# Shaping a nanobody against phosphoglycolate phosphatase

The starting design is a nanobody that sets its three binding loops against phosphoglycolate phosphatase from Verrucomicrobiota. All structures and binding effects here are computed, and none is measured.

Target: MPNNSYQLPSAVLWDMDGTLIDQTAGIIRCFADVITQFGKGTPDPMEIRRSMGGTMRHTMGLFIDQSQIDEACVAFRARFPEIMFEGLIILPGALELIKALHQAGIPQGILTNKHGPTARTVSAHCGFDQYIPVCIGNTDTEWNKPQAELTHFAREQIGAEIEGTLYIGDSPTDASTALNAHLTAYGVSTGAHSCAELKQAGATEAFNSLEDLIRFWKL

Starting nanobody: EVQLVESGGGLVQPGGSLRLSCAASGFTFRHYIMSWVRQAPGKGLEWVSYIWLLGDDKNYADSVKGRFTISRDNSKNTLYLQMNSLRAEDTASYYCARIPIANMKPDVWGQGTLVTVSS

A model of the two together, with the target as the first chain:
Amino acid sequence: MPNNSYQLPSAVLWDMDGTLIDQTAGIIRCFADVITQFGKGTPDPMEIRRSMGGTMRHTMGLFIDQSQIDEACVAFRARFPEIMFEGLIILPGALELIKALHQAGIPQGILTNKHGPTARTVSAHCGFDQYIPVCIGNTDTEWNKPQAELTHFAREQIGAEIEGTLYIGDSPTDASTALNAHLTAYGVSTGAHSCAELKQAGATEAFNSLEDLIRFWKL
Amino acid sequence: EVQLVESGGGLVQPGGSLRLSCAASGFTFRHYIMSWVRQAPGKGLEWVSYIWLLGDDKNYADSVKGRFTISRDNSKNTLYLQMNSLRAEDTASYYCARIPIANMKPDVWGQGTLVTVSS
Repeated sequence: MPNNSYQLPSAVLWDMDGTLIDQTAGIIRCFADVITQFGKGTPDPMEIRRSMGGTMRHTMGLFIDQSQIDEACVAFRARFPEIMFEGLIILPGALELIKALHQAGIPQGILTNKHGPTARTVSAHCGFDQYIPVCIGNTDTEWNKPQAELTHFAREQIGAEIEGTLYIGDSPTDASTALNAHLTAYGVSTGAHSCAELKQAGATEAFNSLEDLIRFWKL
Repeated sequence: EVQLVESGGGLVQPGGSLRLSCAASGFTFRHYIMSWVRQAPGKGLEWVSYIWLLGDDKNYADSVKGRFTISRDNSKNTLYLQMNSLRAEDTASYYCARIPIANMKPDVWGQGTLVTVSS
């Protein structure tokens, strides 16, 4: 009998940024546009990029006076929808894997700290929403990743049991999101973290790409 | 028992305004998408609007955009529809509906409240 190394999960919860998509270019441009709008000159895009490990407020605080940060964040949210698809990359293997899991009858959901309305707009743009109707992000609930309550809420929305459900993401926060809710974590190094870092954070398996994961599952 | 109870309907002249309410009970209100659906006399159901769990994401049918505003107060378990610039074709029974995220199909309905727009 074959070993279970290629067994498909019973359900999958997906992170979005760094896992299914790369939206870094649009995010950097949106910060630059807002910073320029607030009269702070033309910022260095690499300075913006280096700061993006934190919150929007943290990044704005590097360029915008403290008294104006709230207004700048509002401006960011107003600007981003106009440009958010520019330079957006669907990560290799993402759509193929989503389709294959859907065809195998595997329930899927997107669970992200990305702004919920934005995440759903991006999902529709990328064609994910045809296969993954459940997309939950920031401002949809009172919780954020890695709170277990959020993970269980998302799991319940896709009708998934705890056993056999994976959370797939690209960061230590994604590993915590899974483990705090007693789910299994898989990692992909398509964000800011190596496979080694993701396994150290608690991922059971980590892959260099979703294409490698497709091969691992023999899809 | 899961219940949705609409109120606020009535007779109004064209160009007038009404505010509909829907009181929800028997479930965790903030965990569901809520919607308004209407049925004009002799017609089928027409989706009007929906609103996500905490109210950040809203959408409207083209026929009501700019005139109607959906809102919710999760502390009062109440859904609202502010209807402005009413027209004769807005005459309908208005239903509050609960929508699970998973399939975007109403699973619980209220009994409806009648709105009549007549000169």

Numbering is sequential along each chain, not by an antibody scheme. In CDR1, Arg30 forms a salt bridge with target Glu142, and His31 rests against target Phe153. In CDR2, Trp52, Leu53 and Leu54 gather around target Asp140, Asp56 hydrogen-bonds to target His115 and Thr139, and Asp57 pairs with target Arg120. CDR3 places Ile101 against target Val134 and Phe153.

Mutations are always in the nanobody. Each mutant is compared with the baseline, the best design so far.

## D56E/I101M

Problem: What does D56E/I101M do, lengthening side chains in CDR2 and CDR3?

Solution: It is predicted to be beneficial and becomes the baseline. Glu56 keeps the hydrogen bonds and also lies against target His115. Met101 retains target Val134 and Phe153 while reaching Ile136 and Gln157. Flexible methionine may fill this largely greasy strand-and-helix patch better, though either mutation could be responsible.

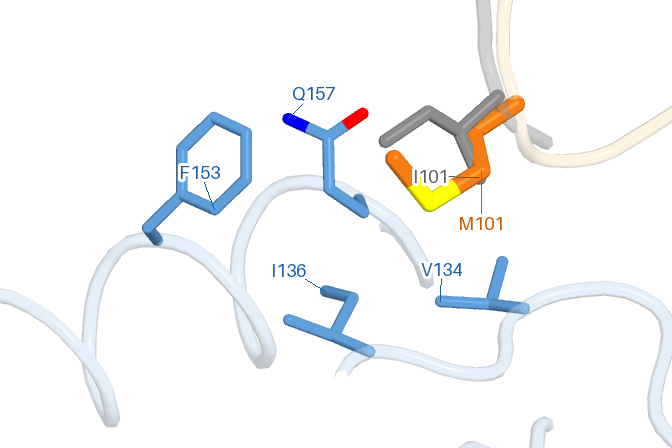
I101M beside target Val134, Ile136, Phe153 and Gln157, with the old side chain gray, the new orange and target residues blue. These views use one predicted model apiece and draw its polar contacts as dashes; the text follows the consensus of the predictions, so the two can differ.

## D57L

Problem: How does D57L fare, trading a CDR2 acid for a hydrocarbon?

Solution: It is predicted to bind far worse. Leu57 still meets target Pro117 but cannot form the salt bridge to Arg120, probably the main loss. Nearby Glu56 also loses its hydrogen bonds.

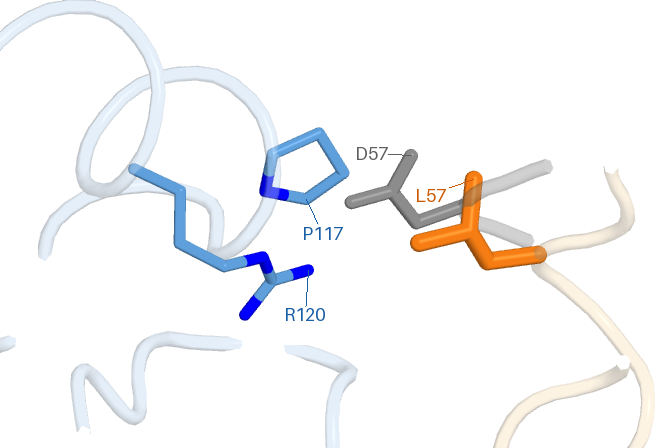
D57L with target Pro117 and Arg120.

## E56G

Problem: What happens when E56G removes a CDR2 side chain?

Solution: The change is predicted to be neutral, and Glu56 stays. Glycine gives up the hydrogen bonds to target His115 and Thr139. Such bonds may earn little overall, since water can satisfy the same groups.

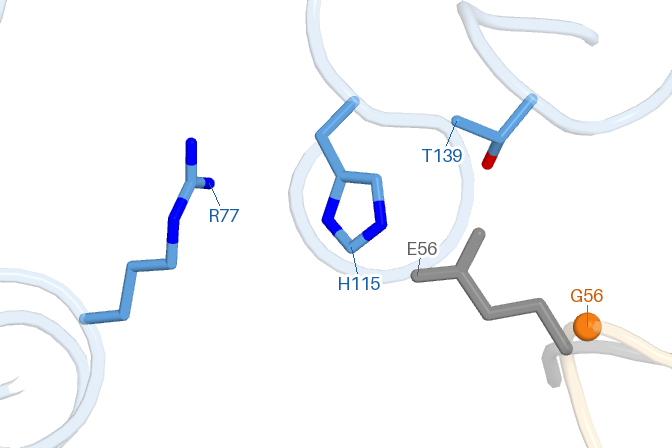
E56G with target Arg77, His115 and Thr139.

## I99V/A102I

Problem: What comes of I99V/A102I, shrinking one CDR3 residue and enlarging another?

Solution: The modelled interface improves, and both mutations enter the baseline. Ala102 only grazes the target, whereas Ile102 settles against its Val134. Position 99 has no steady contact either way. Added hydrophobic burial is plausible, but Val99 might help through loop shape.

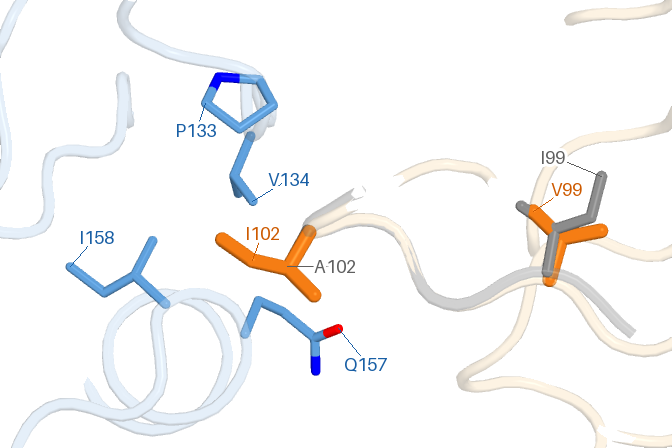
A102I and I99V with target Pro133, Val134, Gln157 and Ile158.

## L53S

Problem: How does L53S, a small polar residue in CDR2, compare?

Solution: It is strongly disfavored by the calculation. Leu53 leans on target Phe153, while serine merely brushes Asp140. The aromatic ring apparently needs a sizeable nonpolar partner.

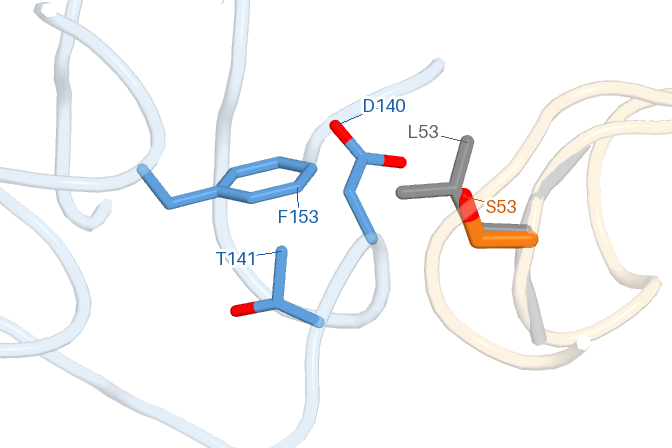
L53S with target Asp140, Thr141 and Phe153.

## L54V/M101I

Problem: What does L54V/M101I do, placing β-branched residues in CDR2 and CDR3?

Solution: It is predicted to bind worse. Val54 keeps leucine's contacts with target Asp140 and Thr141, but Ile101 falls short of target Ile136. This suggests that methionine's reach matters, without clearing Val54 of blame.

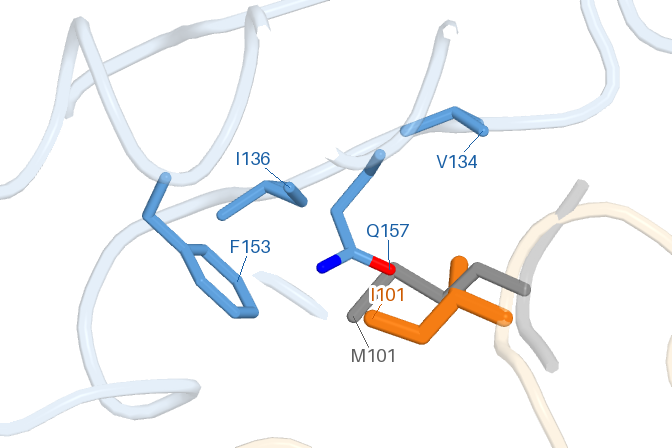
M101I with target Val134, Ile136, Phe153 and Gln157.

## L53A/I102V

Problem: What follows when L53A/I102V trims two hydrophobic side chains?

Solution: The modelled interface deteriorates sharply. Ala53 loses target Phe153, and Val102 only skims the patch around target Val134. The serine result suggests that shortening position 53 could account for much of this.

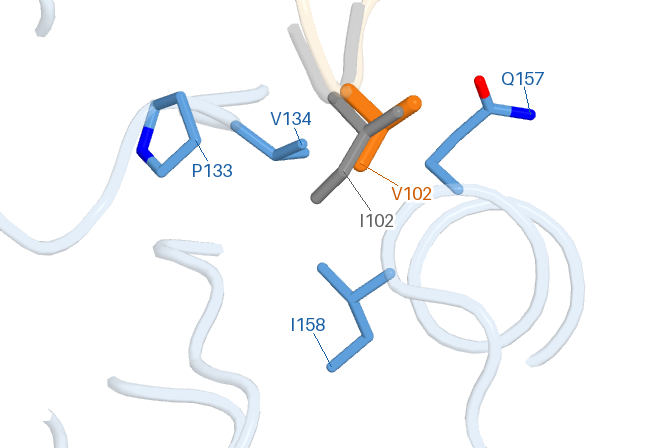
I102V with target Pro133, Val134, Gln157 and Ile158.

## E56R/I102W

Problem: How does E56R/I102W fare, reversing a CDR2 charge and adding CDR3 bulk?

Solution: The pair is predicted to be deleterious. Arg56 touches target Thr139 but forms neither of glutamate's hydrogen bonds. Trp102, despite its size, makes only glancing contact around target Val134. Since glycine is tolerated at 56, arginine's charge or bulk, or tryptophan's fit, seems likelier at fault than the missing bonds.

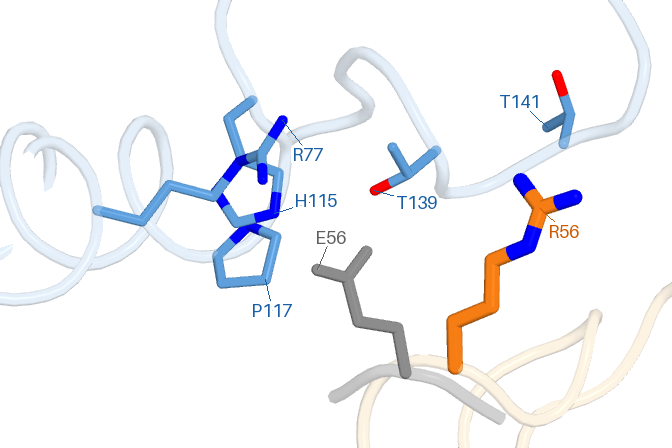
E56R with target Arg77, His115, Pro117, Thr139 and Thr141.

## L53T/I102H

Problem: What is the effect of L53T/I102H, which makes two hydrophobic positions polar?

Solution: It is predicted to destabilize the complex greatly. Thr53 gains a hydrogen bond to the backbone of target Asp140 but leaves Phe153, and His102 loosens the contact with target Val134. The new bond seemingly cannot repay the lost nonpolar contacts.

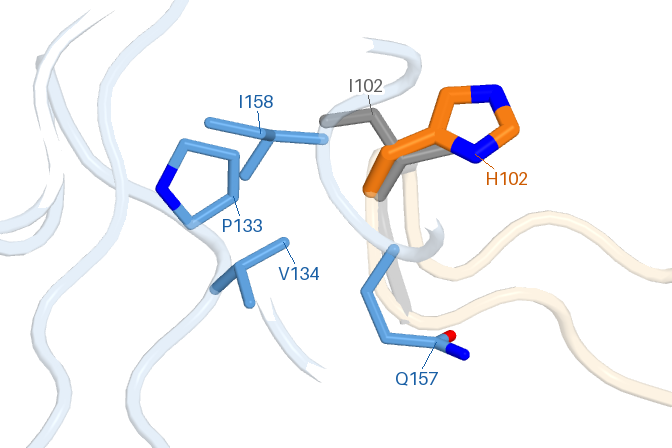
I102H with target Pro133, Val134, Gln157 and Ile158.

## L53D/M101K

Problem: What happens when L53D/M101K puts charges into CDR2 and CDR3?

Solution: The calculation strongly disfavors it. The nanobody cannot be placed reliably, so its new contacts are unknown. Both original residues lie against target Phe153, where burying a charge would probably be costly.

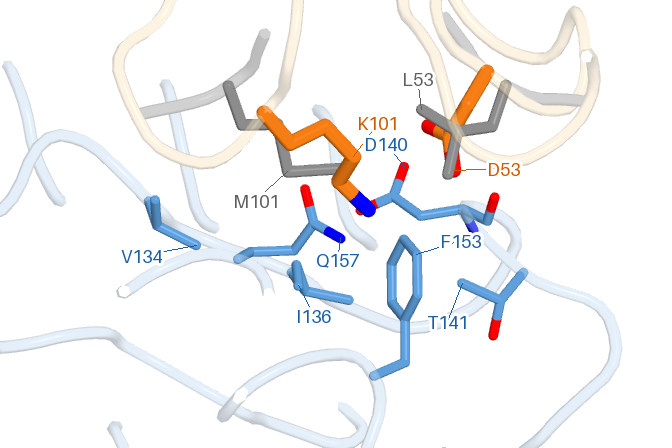
M101K and L53D, overlaid on the earlier pose, with target Val134, Ile136, Asp140, Thr141, Phe153 and Gln157.

## R30M/D57Y

Problem: How does R30M/D57Y compare, removing charges from CDR1 and CDR2?

Solution: Predicted binding is far worse, with no trustworthy placement. Arg30 only grazes target Glu142 in this baseline, while Asp57 holds the salt bridge to target Arg120. As with D57L, losing that bridge may be enough, though Met30 could contribute.

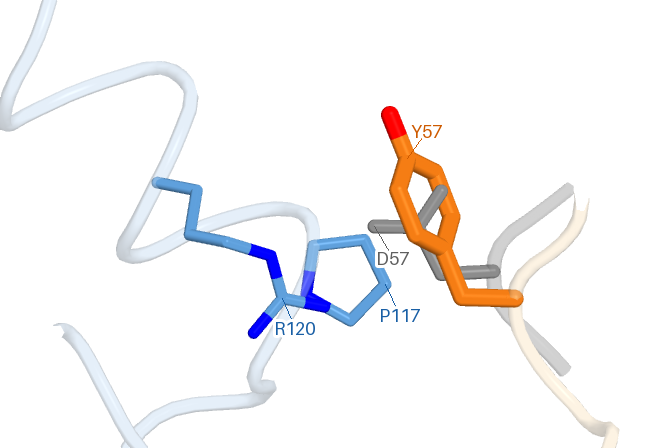
D57Y with target Pro117 and Arg120.

## I102P

Problem: What does I102P do in CDR3?

Solution: It is predicted to be highly deleterious, and the binding geometry becomes uncertain. Proline removes the side chain that meets target Val134 and restricts the backbone, possibly distorting the loop that carries Met101.

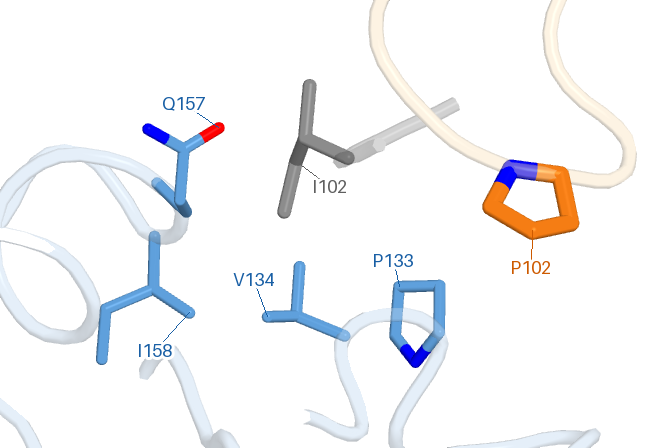
I102P, overlaid on the earlier pose, with target Pro133, Val134, Gln157 and Ile158.

## D57K

Problem: What comes of D57K, a charge reversal in CDR2?

Solution: This mutant is predicted to bind far worse and has no dependable modelled position. Lysine would confront target Arg120 with a like charge. Together with leucine and tyrosine, it points to a need for an acid here.

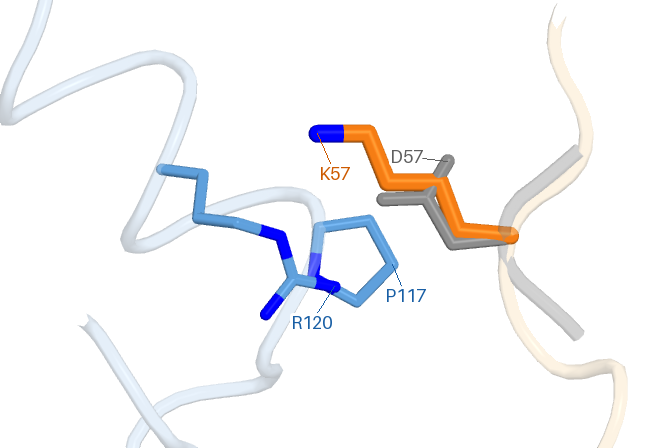
D57K, overlaid on the earlier pose, with target Pro117 and Arg120.

## W52R/I102M

Problem: How does W52R/I102M fare, with a CDR2 cation and a flexible CDR3 residue?

Solution: The modelled interface deteriorates badly. Trp52 lies against target Arg120 and Asp140, whereas Arg52 loses Asp140 and brings positive charge close to Arg120. Glu56 lets go of target His115, and Asp57 of target Pro117. Met102 shifts from target Val134 to Ile158. Repulsion is a likely cause, but the mutations are not separated.

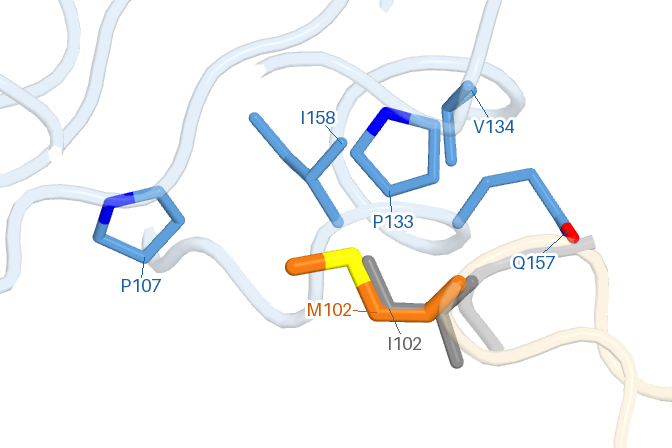
I102M with target Pro107, Pro133, Val134, Gln157 and Ile158.

## P100K

Problem: What happens when P100K replaces a CDR3 proline?

Solution: It is predicted to stabilize the complex and becomes the baseline. Neither residue steadily touches the target, and Glu56 even loses some contact with target Thr139, so contacts do not explain the gain. A freer backbone may help the neighboring residues settle.

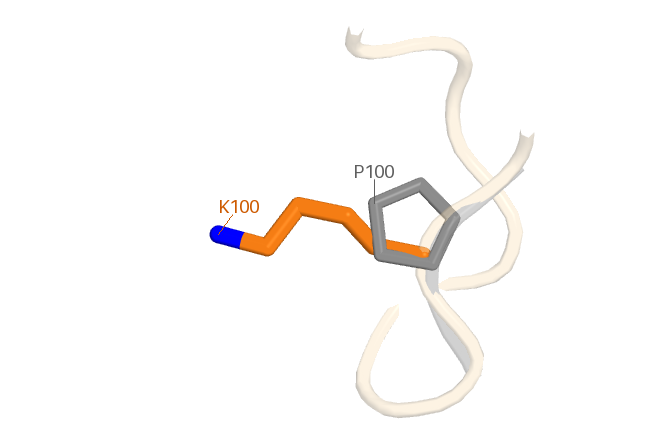
P100K, with no target residue close enough to be drawn.

## R30K/L54F

Problem: What does R30K/L54F do, exchanging a CDR1 base and making a CDR2 residue aromatic?

Solution: The predicted effect is neutral, and the baseline stands. Lys30 preserves the salt bridge that Arg30 makes to target Glu142 in this baseline. Phe54 keeps target Thr141 and trades Asp140 for Glu142. His31 gains a hydrogen bond to target Glu142 and Glu56 reaches target Pro117, without net benefit.

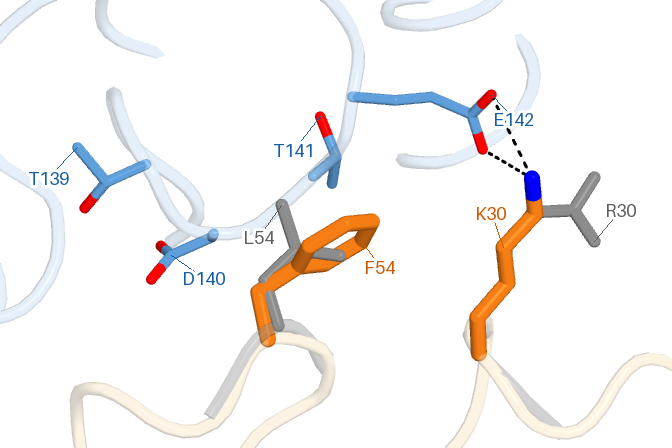
L54F and R30K with target Thr139, Asp140, Thr141 and Glu142.

## What this target wants from a binder

The best design carries D56E/I99V/P100K/I101M/A102I. It is predicted to bind far better than the start, with a confidently modelled interface.

Final nanobody: EVQLVESGGGLVQPGGSLRLSCAASGFTFRHYIMSWVRQAPGKGLEWVSYIWLLGEDKNYADSVKGRFTISRDNSKNTLYLQMNSLRAEDTASYYCARVKMINMKPDVWGQGTLVTVSS

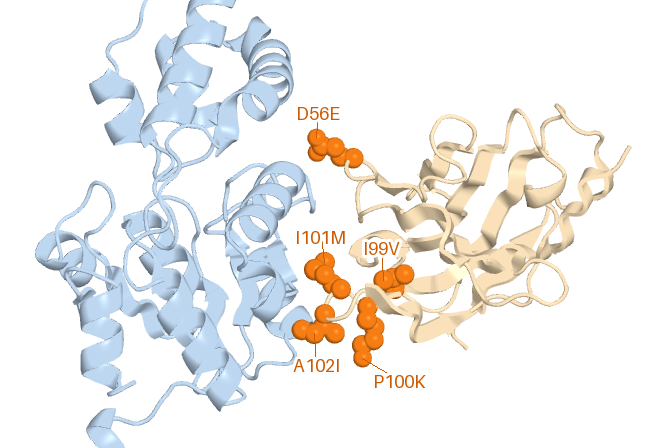
The whole final complex, target pale blue and nanobody pale orange, with side chains that differ from the start as orange spheres.

The predictions favor a hydrophobic core with a charge pair beside it. Nanobody Leu53 covers target Phe153, Met101 extends across target Val134, Ile136, Phe153 and Gln157, and Ile102 meets target Pro133, Val134 and Ile158. Nanobody Asp57 supplies the acid for target Arg120, with aromatic Trp52 alongside. Support for Trp52, Met101 and Ile102 comes largely from paired mutations.

The edges appear more forgiving. Position 56 accepts glutamate or glycine, and lysine at 30 with phenylalanine at 54 is tolerated. Lysine is favored over proline at 100, despite making no steady contact.

The calculations argue against small or polar residues at 53, charges against target Phe153, proline at 102, and losing the acid or adding positive charge near target Arg120.